# Shaping a minibinder against Death-on-curing protein

An arginine stands out from a helix of the target, Death-on-curing protein from Actinomycetota, placing a positive charge among valine and leucine side chains. Beside this mostly nonpolar patch lies a stretch rich in aspartates. The starting design, a helical minibinder of 88 residues, spans both surfaces. None of the binders here has been made or assayed, so every structure and every effect on binding is a prediction.

Target sequence: MTDQVDYLDLDDVLACARAALGRPPQVRDWGLIASALARPRASALGNEAYPDVVTKAAALLSSLITNRALVDGNKRTALVATRLFLGLNGVPVVASDDEKFDLVLDIAEGRLRSAAEVADRLRPLTRSARQRPVAVP

Starting binder sequence: MTIKEALEKALKMPGEEAIVFLMDVMAELGIPSEGFVERYKELRERRRNANPPSDPEEARRFAEYRVEQFPLKPRLIVEWVKELNGDQ

Co-folded model of the target and the binder:
């Protein structure tokens, strides 16, 4: 199921940051962007650490917020990038501004620490993806 | 909110914010978004396929270059939605 995931790359994150800031972002640490982008693909003992799209999105969101790779705009960039990731993978967000703000703030202030905790908050804010045909192997 | 009201709002949003906003609205309204998503993916693929410069200093700025060479203008995004909904 997850071998067809459309992952974000550096260009996507920089485009989201430019959108969030209205100007090109100032990057504090390029390695921290790379770390956040790698996290949804992370594996342990031959198994994906984040096996479904929403859990992958939770890992991305929390890493972009807490790694603080940009001089500014990390929270807003993280939210735009995560919504983009979910939408590209057929799992759009349907949530109020307050729900999105509260989630981001809870992550930034350390009240949600694990990807699993973030995923539990994020999943009810997503619509079920429309049933897509499973790709013929 | 109607799709027309959403398009008017999207004209005031920068790039990828307009994209995610309209994806959310289409999902809420039950409007098929596959064509819209494919249009965005085509622009993104053009960015990804631009050849990187060989000079290390230029390569460091390459990601900013790719975003600047393939901008998301608000009118383009709105035109994608209008074409896909047949509202020409």
């Amino acid at each position: 199921m997850t071998d067809q995931v459309d992952y974000l790359d550096l260009d996507d994150v920089l485009a989201c940051a430019r959108a969030a800031l209205g100007r090109p972002p100032q990057v504090r640490d390029w390695g921290l962007i790379a770390s956040a982008l790698a996290r949804p693909r992370a594996s342990a003992l031959g198994n994906e650490a984040y096996p479904d799209v929403v859990t992958k999105a939770a890992a991305l969101l929390s890493s972009l917020i807490t790694n603080r790779a940009l001089v500014d705009g990390n929270k807003r960039t993280a939210l735009v990038a995560t919504r983009l990731f979910l939408g590209l993978n057929g799992v759009p967000v349907v949530a109020s501004d307050d729900e999105k703000f509260d989630l981001v703030l809870d992550i930034a202030e350390g009240r949600l620490r694990s990807a699993a905790e973030v995923a539990d908050r994020l999943r009810p804010l997503t619509r079920s993806a429309r049933q897509r045909p499973v790709a013929v192997p | 909110m109607t799709i027309k009201e959403a398009l008017e709002k999207a004209l005031k949003m920068p790039g990828e914010e307009a994209i995610v906003f309209l994806m959310d609205v289409m999902a809420e309204l039950g409007i098929p978004s596959e064509g819209f998503v494919e249009r965005y993916k085509e622009l993104r693929e053009r960015r990804r396929n631009a050849n990187p410069p060989s000079d290390p200093e230029e390569a460091r700025r390459f990601a900013e270059y790719r975003v600047e060479q393939f901008p998301l203008k608000p009118r383009l995004i709105v035109e994608w939605v209008k074409e896909l909904n047949g509202d020409q």

## Helix 2 and the loop before it

The first design carries D24H, and the modelled interface deteriorates sharply against the start. On binder helix 2, D24 forms a salt bridge with target R83. Histidine keeps a hydrogen bond to that arginine but, being mostly neutral, probably cannot replace the charge attraction. The binder shifts: its P14 leaves target A19, and its E16 leaves target A15 and C16 to sit near the like charge of target D12. The starting design is kept.

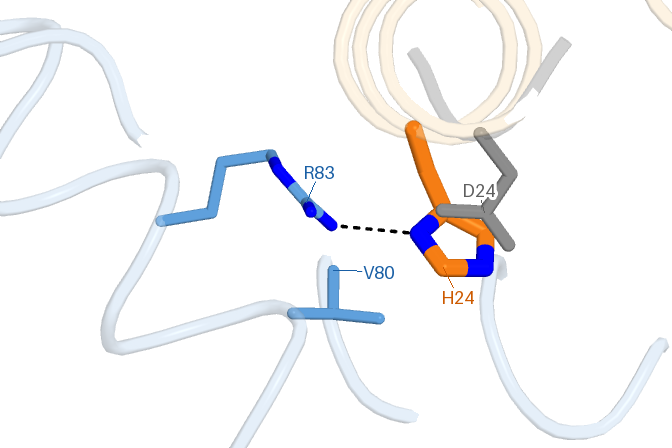
D24H near target V80 and R83, with the old binder laid onto the new pose, the old side chain in gray, the new one in orange and target residues in blue. These views use one predicted model apiece and draw its polar contacts as dashes; a bond that most other predictions lack is treated as absent in the text.

With E16M, the modelled interface improves. The glutamate, early in binder helix 2, lies against target A15 and C16, and methionine keeps those contacts while also reaching target L84. A flexible, nonpolar side chain plausibly suits this surface better than a carboxylate that must shed water to sit there. Binder E17 also gains a salt bridge to target R83, and binder Y40 a hydrogen bond to target D12. This becomes the best design so far.

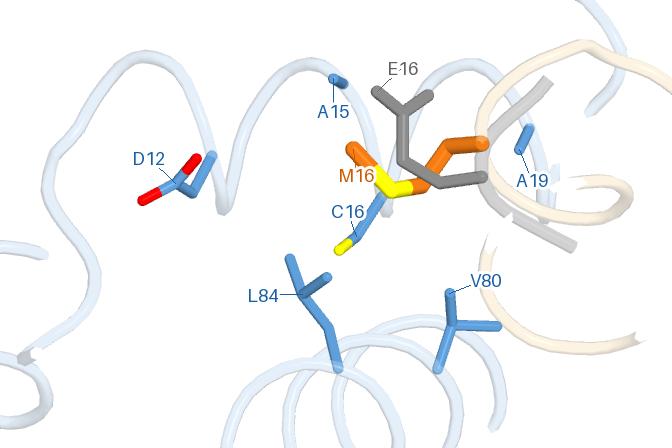
E16M among target D12, A15, C16, A19, V80 and L84.

Adding P14F is expected to hurt a great deal. In the loop before binder helix 2, proline rests on target A19, whereas phenylalanine meets target R18. The binder moves, and its M16 loses hold of target A15, C16 and L84. The aromatic ring may be too bulky here, or the loop may depend on proline's rigidity. The proline stays.

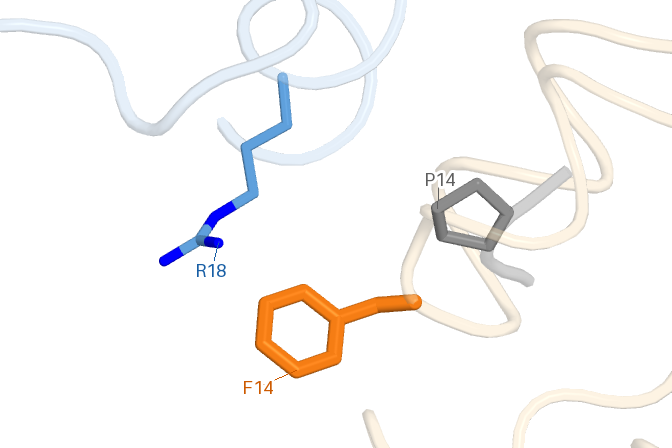
P14F beside target R18, with the old binder superimposed on the new pose.

E17F leaves the modelled interface about as good as before. This helix 2 position gives up its salt bridge with target R83 and lays a ring against target A19, A20 and V80. The added nonpolar contact seems to offset the lost charge pair, and the mutation is not carried forward.

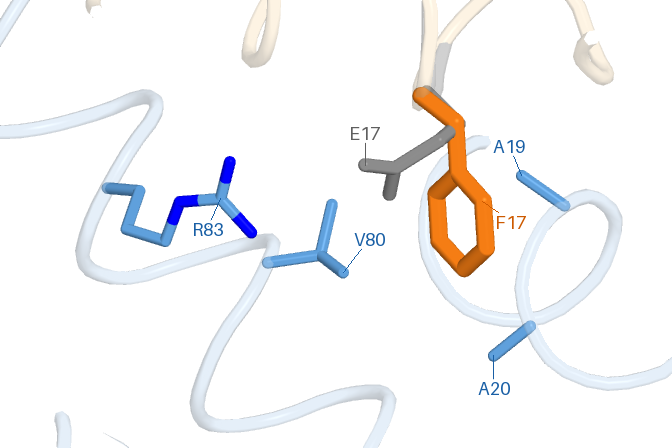
E17F with target A19, A20, V80 and R83.

## The flanks, at helix 4 and the far end of helix 2

The charge reversal E68R is expected neither to help nor to hurt. On binder helix 4, E68 forms a salt bridge with target R18, which the new arginine only grazes. That pairing apparently contributes little, as is common for salt bridges open to water. The best design so far keeps E68.

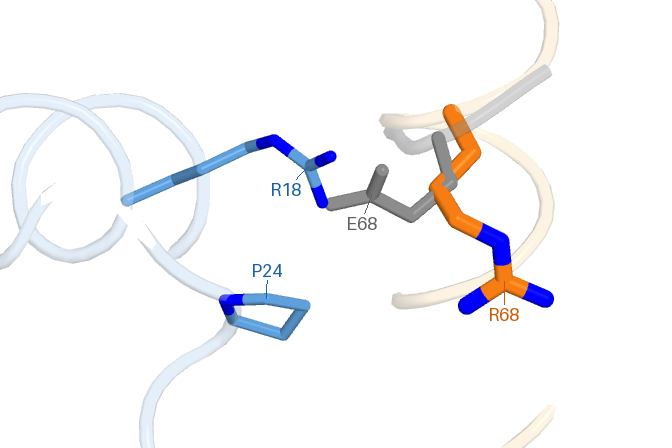
E68R near target R18 and P24.

A27D also makes little predicted difference. Late in binder helix 2, alanine sits against target P92. Aspartate preserves that contact and adds a salt bridge to target R83 and a hydrogen bond to the backbone of target V93. Meanwhile binder D24 gains a bridge to target K100, but binder E17 loses its own to R83. The arginine may simply be exchanging one acidic partner for another, and A27 is retained.

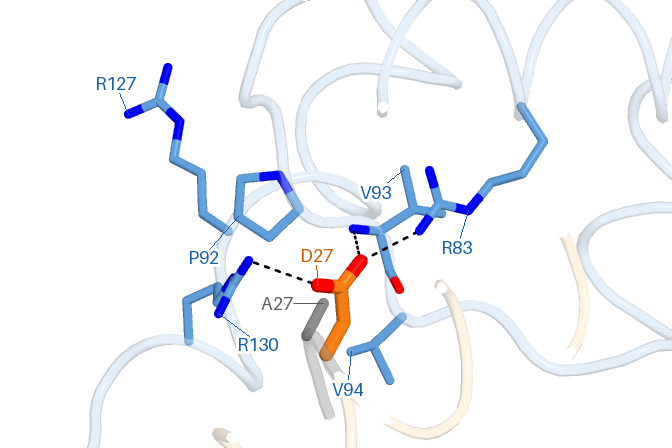
A27D with target R83, P92, V93, V94, R127 and R130.

The next design combines L29F, A63L and E64N, and the modelled interface deteriorates. On binder helix 2, L29 has no lasting target contact, and phenylalanine merely brushes target V134. On helix 4, position 63 touches target L10 as either alanine or leucine, while position 64 loses its contact with target W30 and only skims target L14. Binder R47 also loses a salt bridge to target D11. These losses could explain the result, but no single mutation can be blamed, and all three are dropped.

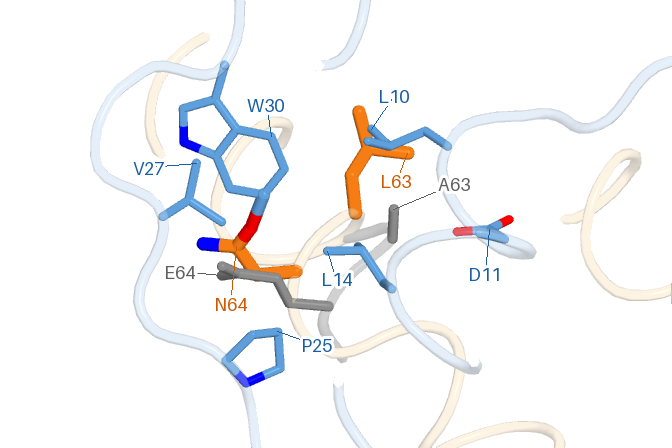
A63L and E64N near target L10, D11, L14 and W30.

## Around the target's leucine patch and the rim of the site

With K41F, predicted binding holds roughly steady. On binder helix 3, the lysine lies along target D6 and L88 and forms a salt bridge with that aspartate. Phenylalanine touches the same residues without the charge, and binder M23 gains contact with target L84. Nonpolar contact can apparently stand in for the bridge, though without benefit, so K41 remains.

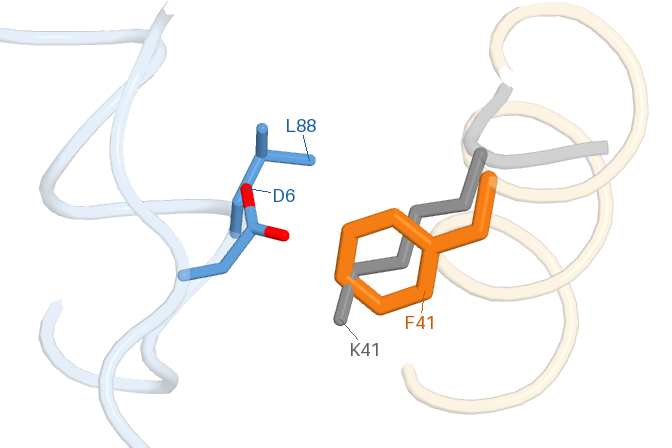
K41F beside target D6 and L88.

Together, I3L, I19V and D24E are expected to help. Position 3, on binder helix 1, has no persistent target contact before or after. On helix 2, I19 just reaches target L84, and the smaller valine makes no regular contact. E24 keeps the salt bridge that aspartate makes to target R83 and now also lies against that arginine and target V93. Glutamate's extra methylene is a plausible source of the gain, but no design tests it alone. All three mutations join E16M in the best design so far.

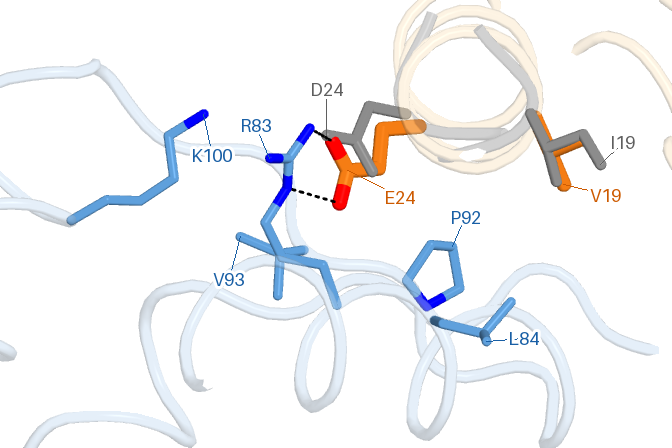
D24E and I19V with target R83, L84, P92, V93 and K100.

E68Y brings no clear change to the modelled interface. The helix 4 glutamate both leans on target R18 and pairs with its charge, while tyrosine rests against target R18 and P24. Aromatic rings sit well against arginine and proline, which may compensate for a salt bridge that already looks dispensable. The mutation is set aside.

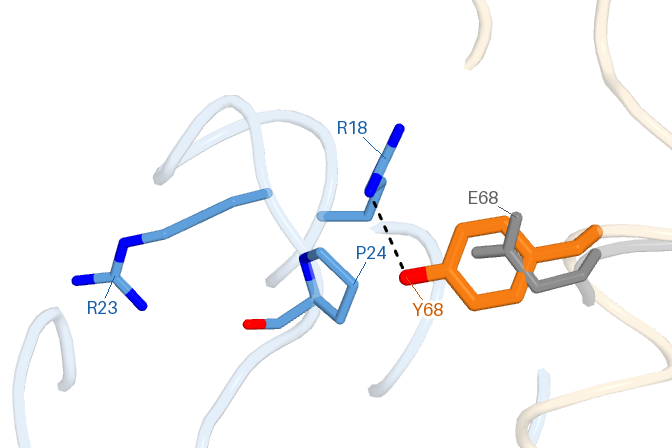
E68Y near target R18, R23 and P24.

The A27Y design comes out about level with the best design so far in predicted binding. Tyrosine maintains alanine's contact with target P92 and extends from helix 2 to target R127. Elsewhere, target L88 gains binder M23 as a neighbour and loses binder V37. As with aspartate, there seems to be room for a larger residue at position 27 but little reward, and alanine stays.

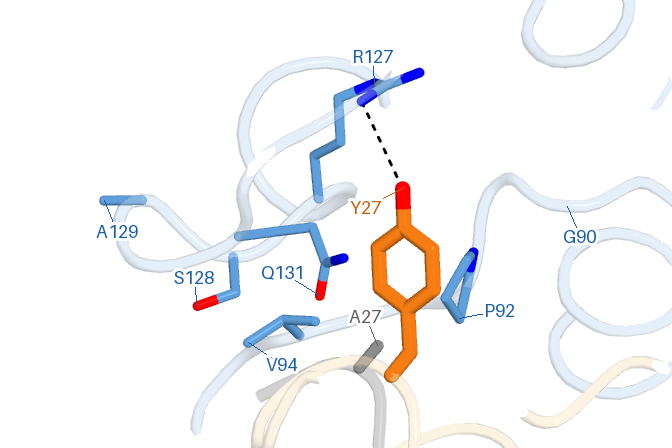
A27Y among target P92, V94, R127 and neighbouring residues.

## Binder arginines and the target's charged residues

R47N improves the modelled interface. On binder helix 3, the arginine forms a salt bridge with target D12, whereas asparagine has no sustained target contact. Binder M16 gains contact with target A19, and binder Y40 loses its hydrogen bond to target D12. The contacts do not readily explain the gain. One possibility is that R47 crowds positive charge beside binder R44 and R48, which already engage the same aspartate. R47N is carried into the best design so far.

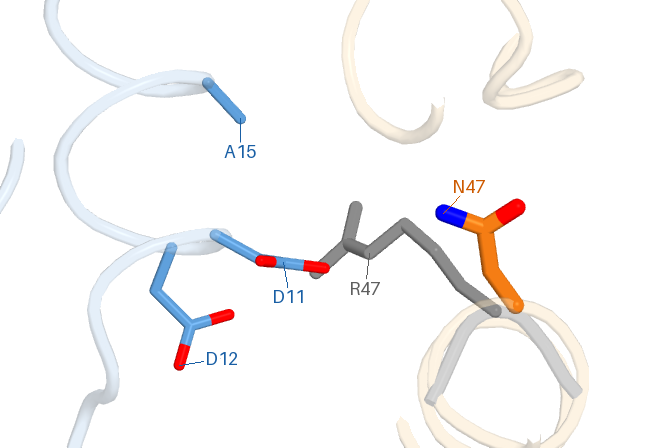
R47N near target D11, D12 and A15.

R66E is expected to hurt. From binder helix 4, R66 forms a salt bridge with target D11. Glutamate finds no stable partner, and binder V67 also loses contact with that aspartate. An acid facing this acidic stretch probably replaces attraction with repulsion, and the arginine is kept.

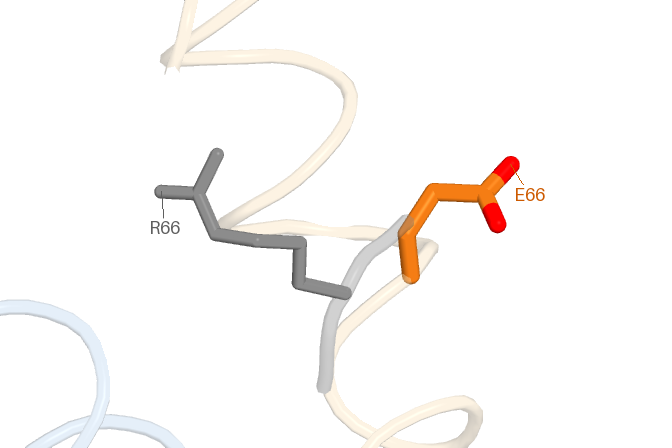
R66E with the old binder overlaid on the new pose and no target residue near enough to be drawn.

After R60A, the modelled interface is about equally favorable. This helix 4 position touches target W30 as either arginine or alanine, which suggests that the long, charged side chain is unnecessary there. New contacts appear elsewhere, including a hydrogen bond from binder R44 to the backbone of target Y7, without a net predicted benefit. The mutation is not adopted.

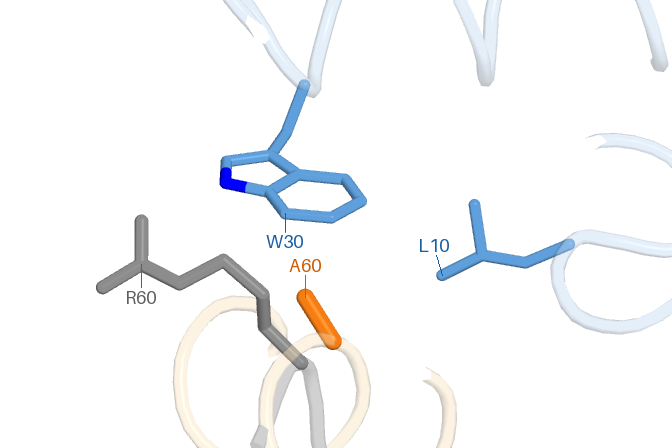
R60A beside target L10 and W30.

With E24R, the modelled interface deteriorates. The helix 2 glutamate's salt bridge to target R83 disappears, along with its close fit against that residue and target V93. Arginine instead lies on target V94, near the like charge of target K100. Taken with D24H, this suggests that the basic surroundings call for an acid at binder position 24, where glutamate remains.

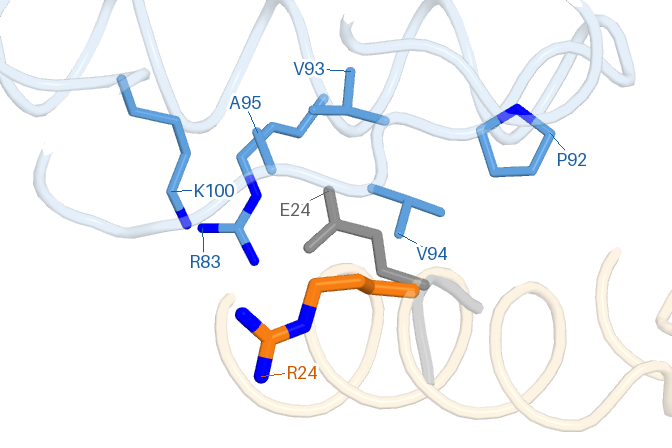
E24R with target R83, P92, V93, V94, A95 and K100.

R48L is predicted to be roughly neutral. On binder helix 3, the arginine rests on target D9 and forms salt bridges with target D9 and D12. Leucine touches target D11 instead, and binder E17 loses its bridge to target R83. The contacts leave it unclear why these losses cost so little, although binder R44 may supply enough positive charge nearby. The best design so far retains R48.

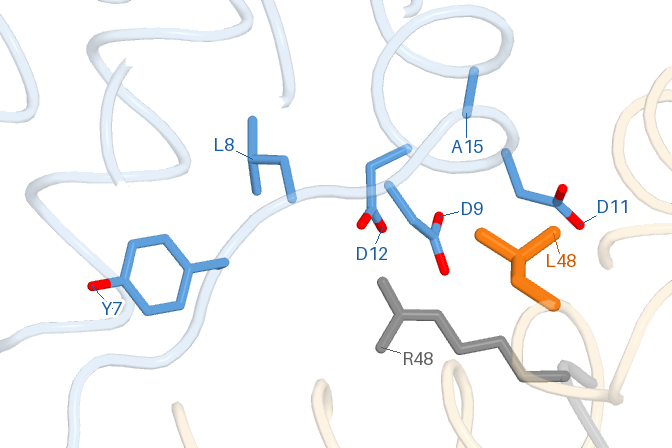
R48L near target Y7, L8, D9, D11, D12 and A15.

R66Y is expected to hurt severely. The salt bridge from helix 4 to target D11 is lost, and tyrosine settles on nothing in its place. The whole binder shifts, so that its P14 leaves target A19, its M16 moves from target C16 and A19 to D11, and its E17 pairs with target R18. Since both an acid and an aromatic residue fare worse here, the arginine's charge pair likely helps to position the binder. R66 stays.

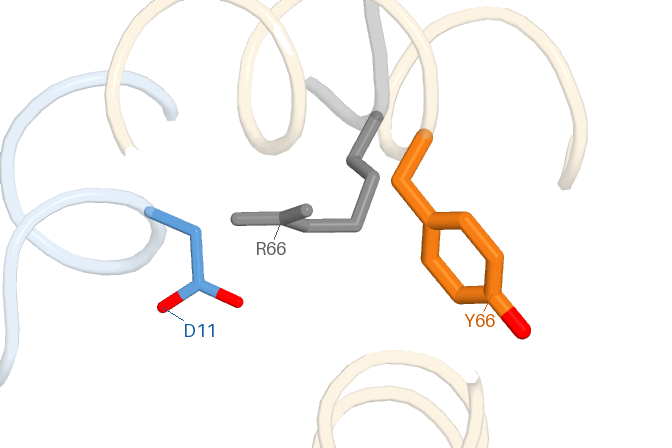
R66Y beside target D11.

## The whole interface

The best design overall carries I3L, E16M, I19V, D24E and R47N. Its modelled interface is greatly improved over the start and is predicted with confidence.

Final binder sequence: MTLKEALEKALKMPGMEAVVFLMEVMAELGIPSEGFVERYKELRERNRNANPPSDPEEARRFAEYRVEQFPLKPRLIVEWVKELNGDQ

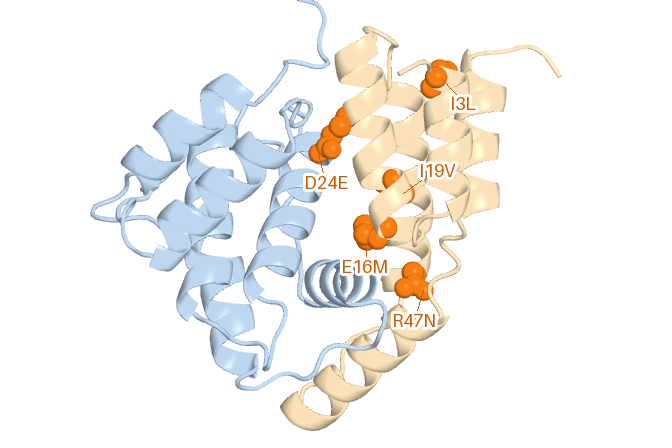
The final complex, with the target in pale blue, the binder in pale orange and the side chains that differ from the start as orange spheres.

The predictions favor a binder that covers the target's nonpolar patch and matches particular charges on either side. On binder helix 2, methionine is preferred to glutamate at position 16, against target C16, A19 and L84. Position 24 calls for an acid facing target R83, with glutamate perhaps the better fit, though its gain comes alongside other mutations. On helix 4, position 66 favors arginine opposite target D11, and the loop before helix 2 does best with its compact P14 against target A19. Binder V20 and Y40 cover the leucine patch and binder R44 pairs with target D6 and D12, but these positions are never varied.

Other contacts look more negotiable. Binder positions 17, 41, 48 and 68 can each trade a salt bridge for nonpolar contact with little predicted change, positions 27 and 60 accept both small and large side chains, and position 47 does better as asparagine than as a salt-bridging arginine. What the predictions advise against is removing the acid at 24, replacing the arginine at 66 with an acidic or aromatic residue, and putting a bulky ring in place of the proline at 14.